# Shaping a minibinder against a HicB antitoxin

The target, a HicB family antitoxin from Bacillota: MFVTYPAIFYKAIDYEGYVIVFPDFENGATQGDNENDAMYMAQDWLGCVLYDDFLKKKKFPKATPIEDVVIEDDEYSIKEKSFKTLVGIDIADYVKKVDTKTVKKTLTIPSYLNEMGKARGVNFSQVLQDALRQEFDID

The starting binder, 66 residues long: GIEEIPFRGVKDEKQREAIFLIVLSKILKKYKDPSYTVIKYDDYYDVTIYDKNGNVLKKARFEFLN

Folding the sequences together gives this model.
């Protein structure tokens, strides 16, 4: 599931880099050392914030159209070097990339399915993972 | 209650101050003629925002997580 939100990349005064603000998220902000790092950090921030909502099937905030976003003039950024852009992320792909933990589950299944699986050399763990990804609409 | 505002991956004091001041300025714009105090700890800043009469409008904790 791909999601996109506008962000404002405020050019910092005292270092080479940006503070990134997401207007659709209450106090949503992160930072980066340069344009590449700032885009990476912005995508990571978005994935992290939406991670719990995605797992719990909560509704995501509605995205403000980029044309309606205003770069504010303030004394803590250089407005002339600041810009707004779209930040997008595949949240399901983000979850797969950051969740490297595995857990053990003790399960019971009907005996005939267990015997068929064993006879065919089935990887029960992989079958379970594939079924869960399909249930959650994750590749 | 205190609103908690977390930031991850802030590498140094310059980045910390930049993100703090920019986010604080946007919060302050929600109020008419606000004043505020900041108490700076090693891992978080506590901010109290007041109206023109000295009444507390908001308390916020800016947390700097690694």

The site centers on target strand residues Y10, V19, V21 and A29 to Q31, flanked by loops carrying Y15, N27, Y76 and several acidic side chains. The binder lays its first strand along target N27 to Q31, and its helix runs past target Y15, V19, Y10 and Y76. All structures and binding effects here are computed, and none has been tested experimentally.

Each round mutates the best design so far, the parent, and is compared with it.

## The helix and the loop leading into it

Are Q to S at position 15 and I to F at position 22 likely to harm binding? Yes, a large loss is predicted. In the parent's helix, Q15 rests on target Y15 and hydrogen bonds to target D33, while I22 sits among target Y10, V19 and Y76. The mutant has no reliable modeled placement. A phenyl ring may be too big for I22's spot, but the two mutations cannot be separated here.

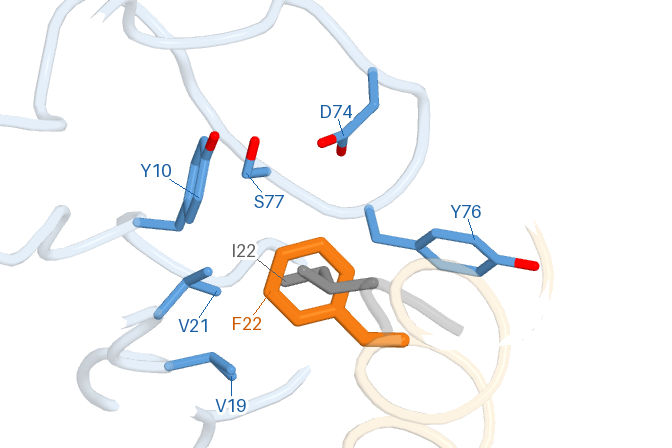
I to F at binder position 22 near target Y10, V19 and Y76, with the old side chain gray, the new one orange and target residues blue. These views use one predicted model apiece and draw its polar contacts as dashes; only those that persist from model to model count as bonds in the text.

Weaker or stronger: the binder with R to N at position 8, Q to V at position 15 and I to L at position 22? Weaker, by prediction. Strand residue 8 keeps its backbone hydrogen bond to target Q31, and L22 keeps the isoleucine's partners while adding target S77. Valine at 15 still touches target Y15 but cannot hydrogen bond to target D33, and binder K11 loses its salt bridge there too. Any of the three mutations could be responsible.

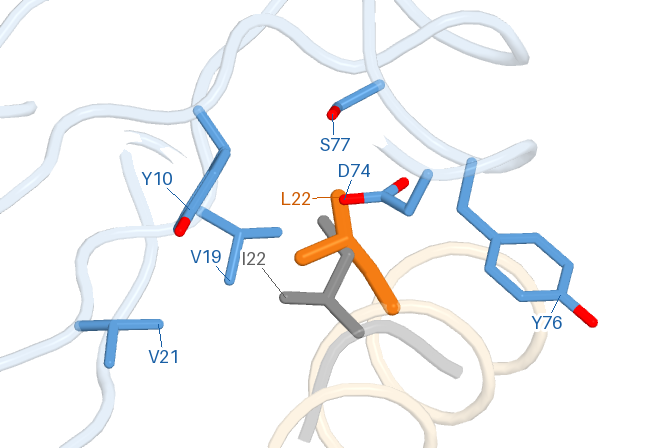
I to L at binder position 22, among target Y10, V19, Y76 and S77.

Are K to P at position 11 and Q to E at position 15 worth making? Not for binding, as no change is expected. Proline in the binder's loop gives up the salt bridges to target D33 and D37. E15 stays against target Y15 but drops the hydrogen bond to target D33. These polar links seem dispensable, perhaps because water competes for them, though small gains elsewhere could hide a cost. The parent stays.

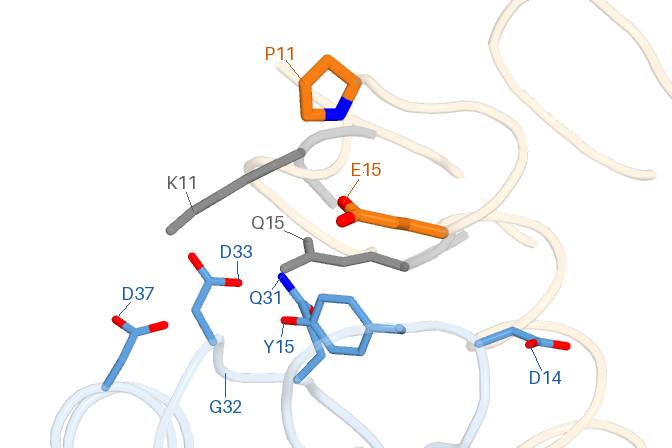
K to P at binder position 11 and Q to E at position 15, near target Y15, D33 and D37.

## The strand and helix together

True or false: I to F at position 5, P to R at position 6 and K to L at position 30 would boost affinity. True, predicted affinity goes up, and this becomes the parent. On the strand, I5 touched target N27, whereas the larger F5 also covers target A29. R6 only grazes that alanine, and binder E4 gains a backbone hydrogen bond to target N27. On the helix, L30 surrenders a salt bridge to target E26. Broader packing and a strand freed of proline are plausible explanations, but neither is isolated.

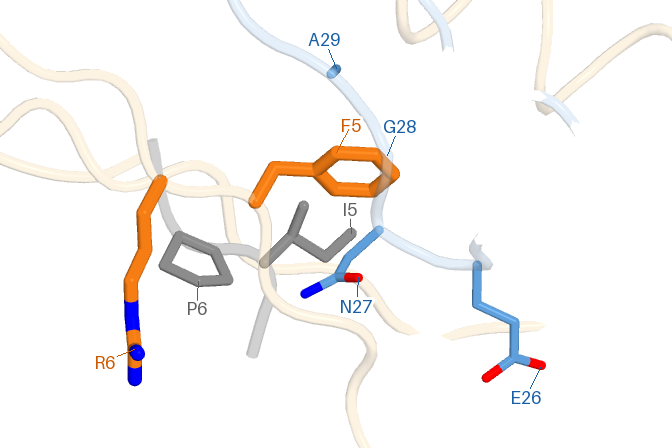
I to F at binder position 5 and P to R at position 6, beside target E26 to A29.

How do I to G at position 22 and S to N at position 25 change affinity? They probably lower it sharply, and no convincing complex emerges. The parent's I22 now contacts target Y10, A12, V19, Y76 and S77, while S25 only brushes target D74. Glycine removes that hydrophobic side chain and tends to destabilize helices, making it the likelier culprit.

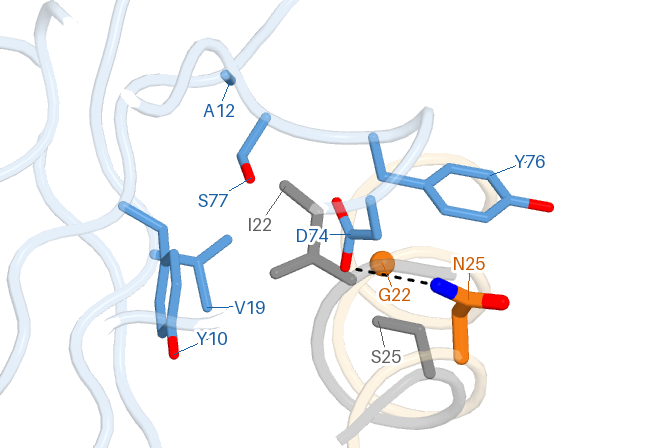
I to G at binder position 22 and S to N at position 25, near target Y10, V19, D74 and Y76.

Do F to V at position 7 and A to Y at position 18 improve affinity? No, predicted affinity drops steeply, and the binder finds no dependable position. In the parent, strand residue F7 covers target A29 and T30, and helix residue A18 lies against target Y15. Valine may leave a gap, tyrosine may crowd a close approach, or both.

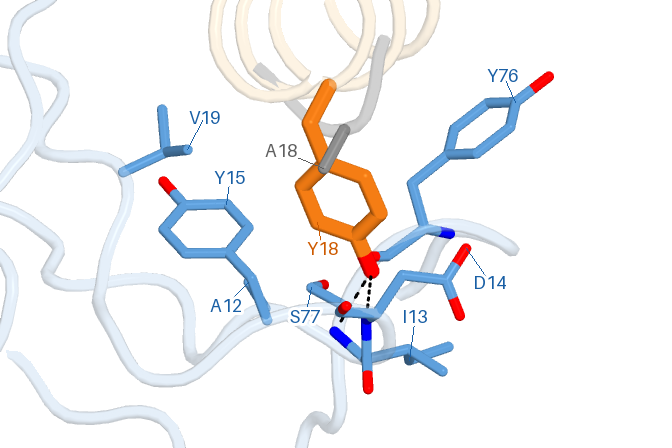
A to Y at binder position 18, near target D14, Y15 and Y76.

Are E to R at position 4, F to Y at position 7 and I to V at position 19 likely to be harmful? Yes, the predicted harm is large. Residue 4 loses its backbone hydrogen bond to target N27, and Y7 keeps target A29 but loses T30. The shorter valine at 19 still meets target V19 and Q31. Binder F5 also slips off target A29, suggesting a poorly seated strand that new salt bridges from binder R8 and K26 do not rescue.

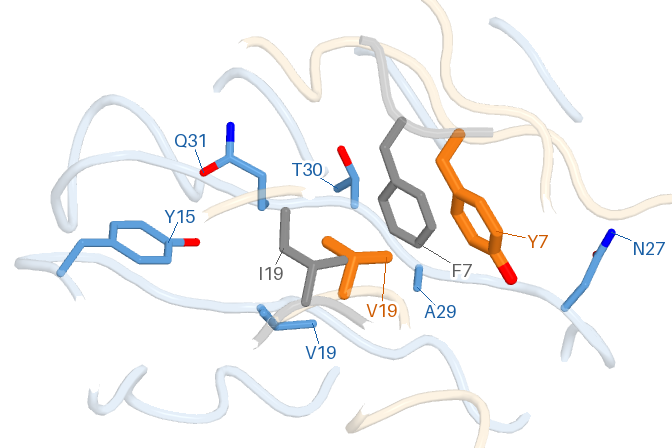
I to V at binder position 19 and F to Y at position 7, near target V19, A29, T30 and Q31.

## The helix against the target's tyrosines

Stronger or weaker with only I to L at position 22? The prediction is weaker. Leucine keeps target Y10, V19, Y76 and S77 but loses A12, although other binder residues pick up contacts. The two side chains are isomers, so the spot appears to select for shape as well as hydrophobicity. That also fits the earlier rounds containing phenylalanine, leucine or glycine here.

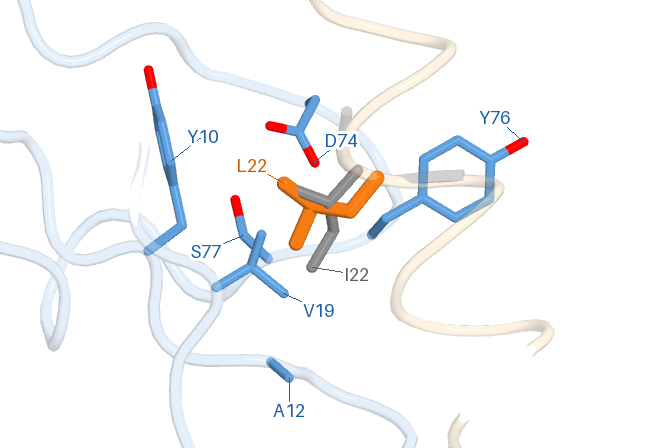
I to L at binder position 22, surrounded by target Y10, A12, V19, Y76 and S77.

Is it worth combining G to L at position 9, A to Y at position 18 and L to Y at position 21? Probably not, since binding is predicted to fall a long way. The parent's loop residue G9 skims target Q31, A18 meets target Y15, and L21 leans on target Y76. All three replacements add bulk, and the modeled complex becomes unreliable. Crowding is a reasonable guess, as is losing glycine's flexibility in the loop.

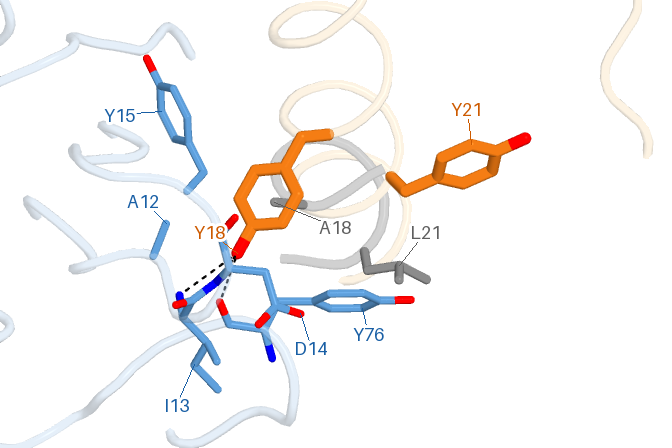
A to Y at binder position 18 and L to Y at position 21, near target Y15 and Y76.

True or false: Q to S at position 15 with S to D at position 25 would raise affinity. True in the models, and both mutations carry forward. Serine keeps target Y15 and gives up the hydrogen bond to target D33. Meanwhile, binder F7 and V10 gain contact with target Q31, and A18 with target D14, as though the smaller residue lets the surfaces settle together. D25 touches target D74 despite their shared negative charge, so its contacts offer no clear reason for a gain.

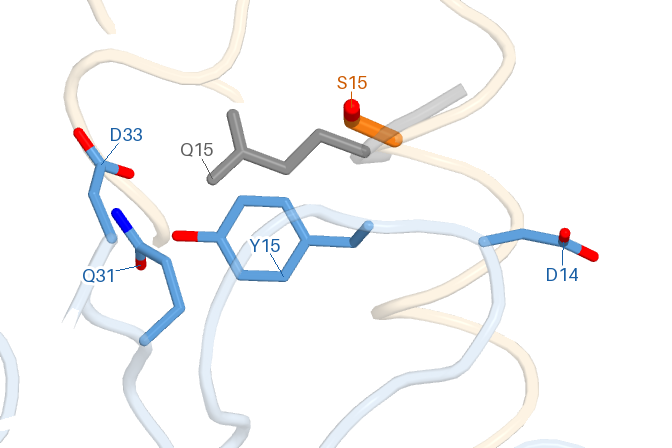
Q to S at binder position 15, near target D14, Y15, Q31 and D33.

What do E to K at position 3, F to Y at position 7 and L to V at position 21 do to affinity? They probably cut it severely, leaving no trustworthy binding arrangement. Lysine ought to suit nearby target E26 better than glutamate does. However, tyrosine adds a hydroxyl to a ring lying on target A29, T30 and Q31, and valine shortens the side chain reaching for target Y76. Those changes may outweigh any benefit from charge.

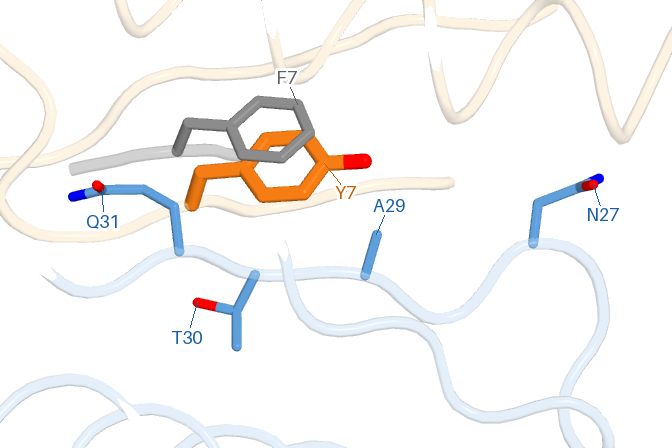
F to Y at binder position 7, beside target N27, A29, T30 and Q31.

Could S to Q at position 15, on its own, improve affinity? No, predicted affinity drops. Glutamine restores the hydrogen bond to target D33, but binder V10, A18 and I19 lose their contacts with target Q31, D14 and Y15, respectively. This isolates serine as the better residue in this parent, apparently because close packing is worth more than the bond. It also suggests that the mutation at 22 drove the loss in the first round.

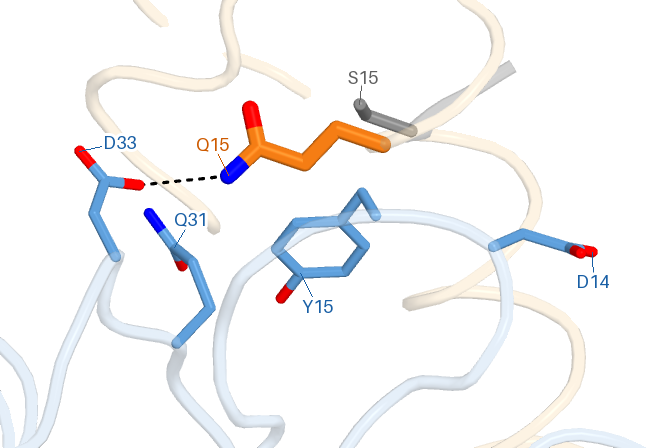
S to Q at binder position 15, with target D14, Y15, Q31 and D33.

Are A to R at position 18 and L to Y at position 21 likely to hurt binding? Yes, a heavy loss is predicted, with no credible docked structure. The parent's A18 fits against target D14 and Y15, and L21 against target Y76. Arginine could in principle pair with the aspartate, but there may be no room. Every enlargement of residue 18 so far has fared badly, though always alongside other mutations.

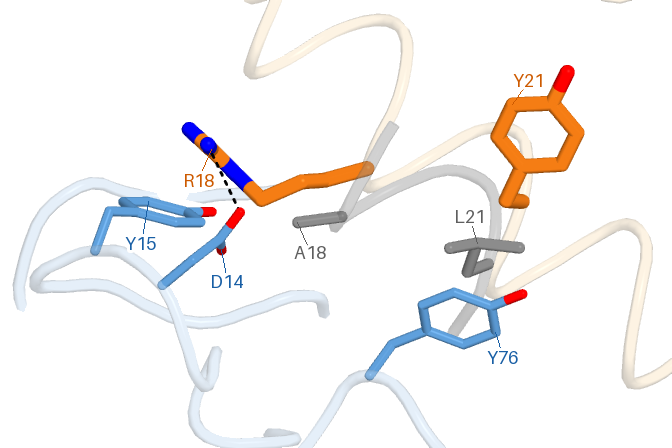
A to R at binder position 18 and L to Y at position 21, near target D14, Y15 and Y76.

## The strand's tip beside target E26 and N27

Weaker or stronger: the binder with E to K at position 4? Neither, by prediction, so the parent stays. Both residues hydrogen bond to target N27 through the backbone. The side chain presumably faces away from the target, which would explain why reversing its charge matters so little. It also makes arginine here a less likely cause of the earlier loss.

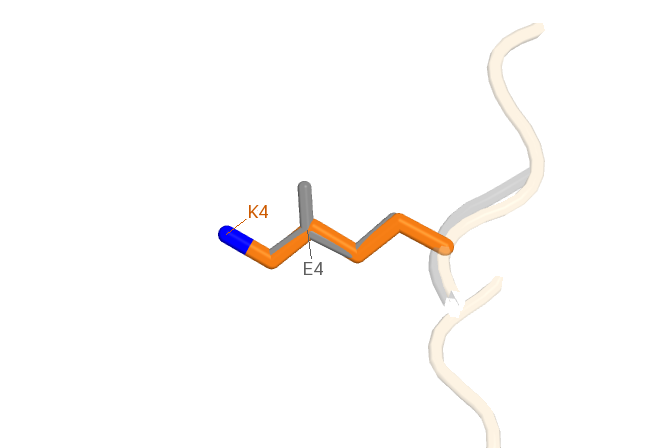
E to K at binder position 4, with no target residue close enough to be drawn.

Is E to I at position 3 worth a try? Probably, yes: a gain in binding is predicted, and this becomes the parent. Glutamate placed a negative charge against target E26. Isoleucine removes that likely repulsion and touches both target E26 and N27. Binder K58 gains a salt bridge to target E26, and K29 one to target E72, although E4 loses its backbone hydrogen bond to target N27.

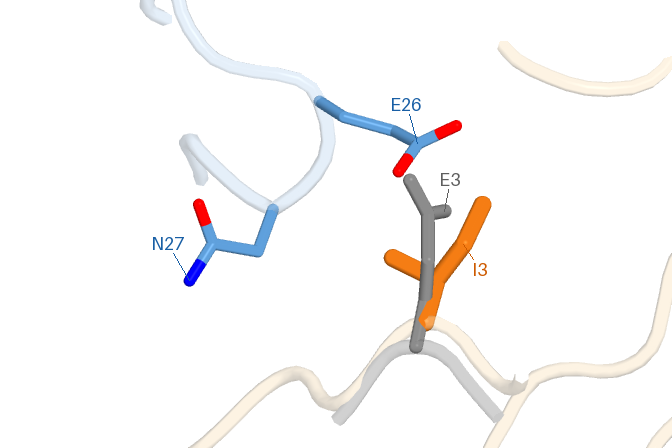
E to I at binder position 3, next to target E26 and N27.

True or false: I to L at position 3 would boost affinity. False, predicted affinity stays level, and isoleucine is kept. Leucine lies against the same target residues, E26 and N27. Unlike position 22, this spot seems content with either shape of uncharged, hydrophobic side chain.

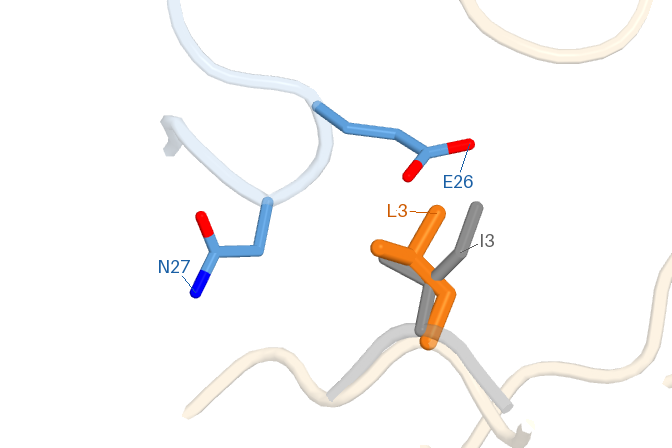
I to L at binder position 3, beside target E26 and N27.

## What this target wants

The best design overall comes from round 15: GIIEFRFRGVKDEKSREAIFLIVLDKILKLYKDPSYTVIKYDDYYDVTIYDKNGNVLKKARFEFLN

It differs from the start by I3, F5, R6, S15, D25 and L30. Its modeled interface is confident, and its predicted binding is far better than the starting binder's.

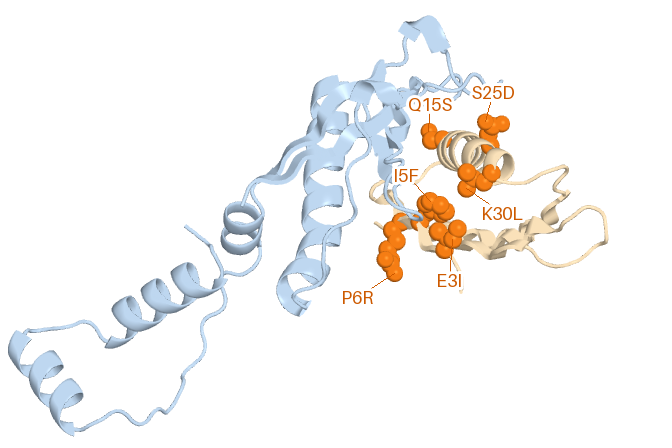
The whole final complex, with the target pale blue, the binder pale orange and side chains that differ from the start as orange spheres.

Along the binder's strand, the predictions favor isoleucine or leucine over glutamate at position 3, beside target E26. The best design has phenylalanines at 5 and 7 covering target N27 and A29 to Q31, plus a backbone hydrogen bond from residue 8 to target Q31. Position 4 accepts either charge.

On the helix, they favor isoleucine at 22, nestled among target Y10, A12, V19, Y76 and S77, where even leucine costs predicted affinity. They also favor small residues facing target Y15: serine at 15 and, less directly shown, alanine at 18. Binder I19 and L21 complete the hydrophobic face, while K26, K29 and K58 pair with target D74, E72 and E26.

The models argue against bulk at 18 and against replacing F7 or L21, though that evidence comes only from combined mutations. Around target D33, they favor close packing over keeping a hydrogen bond.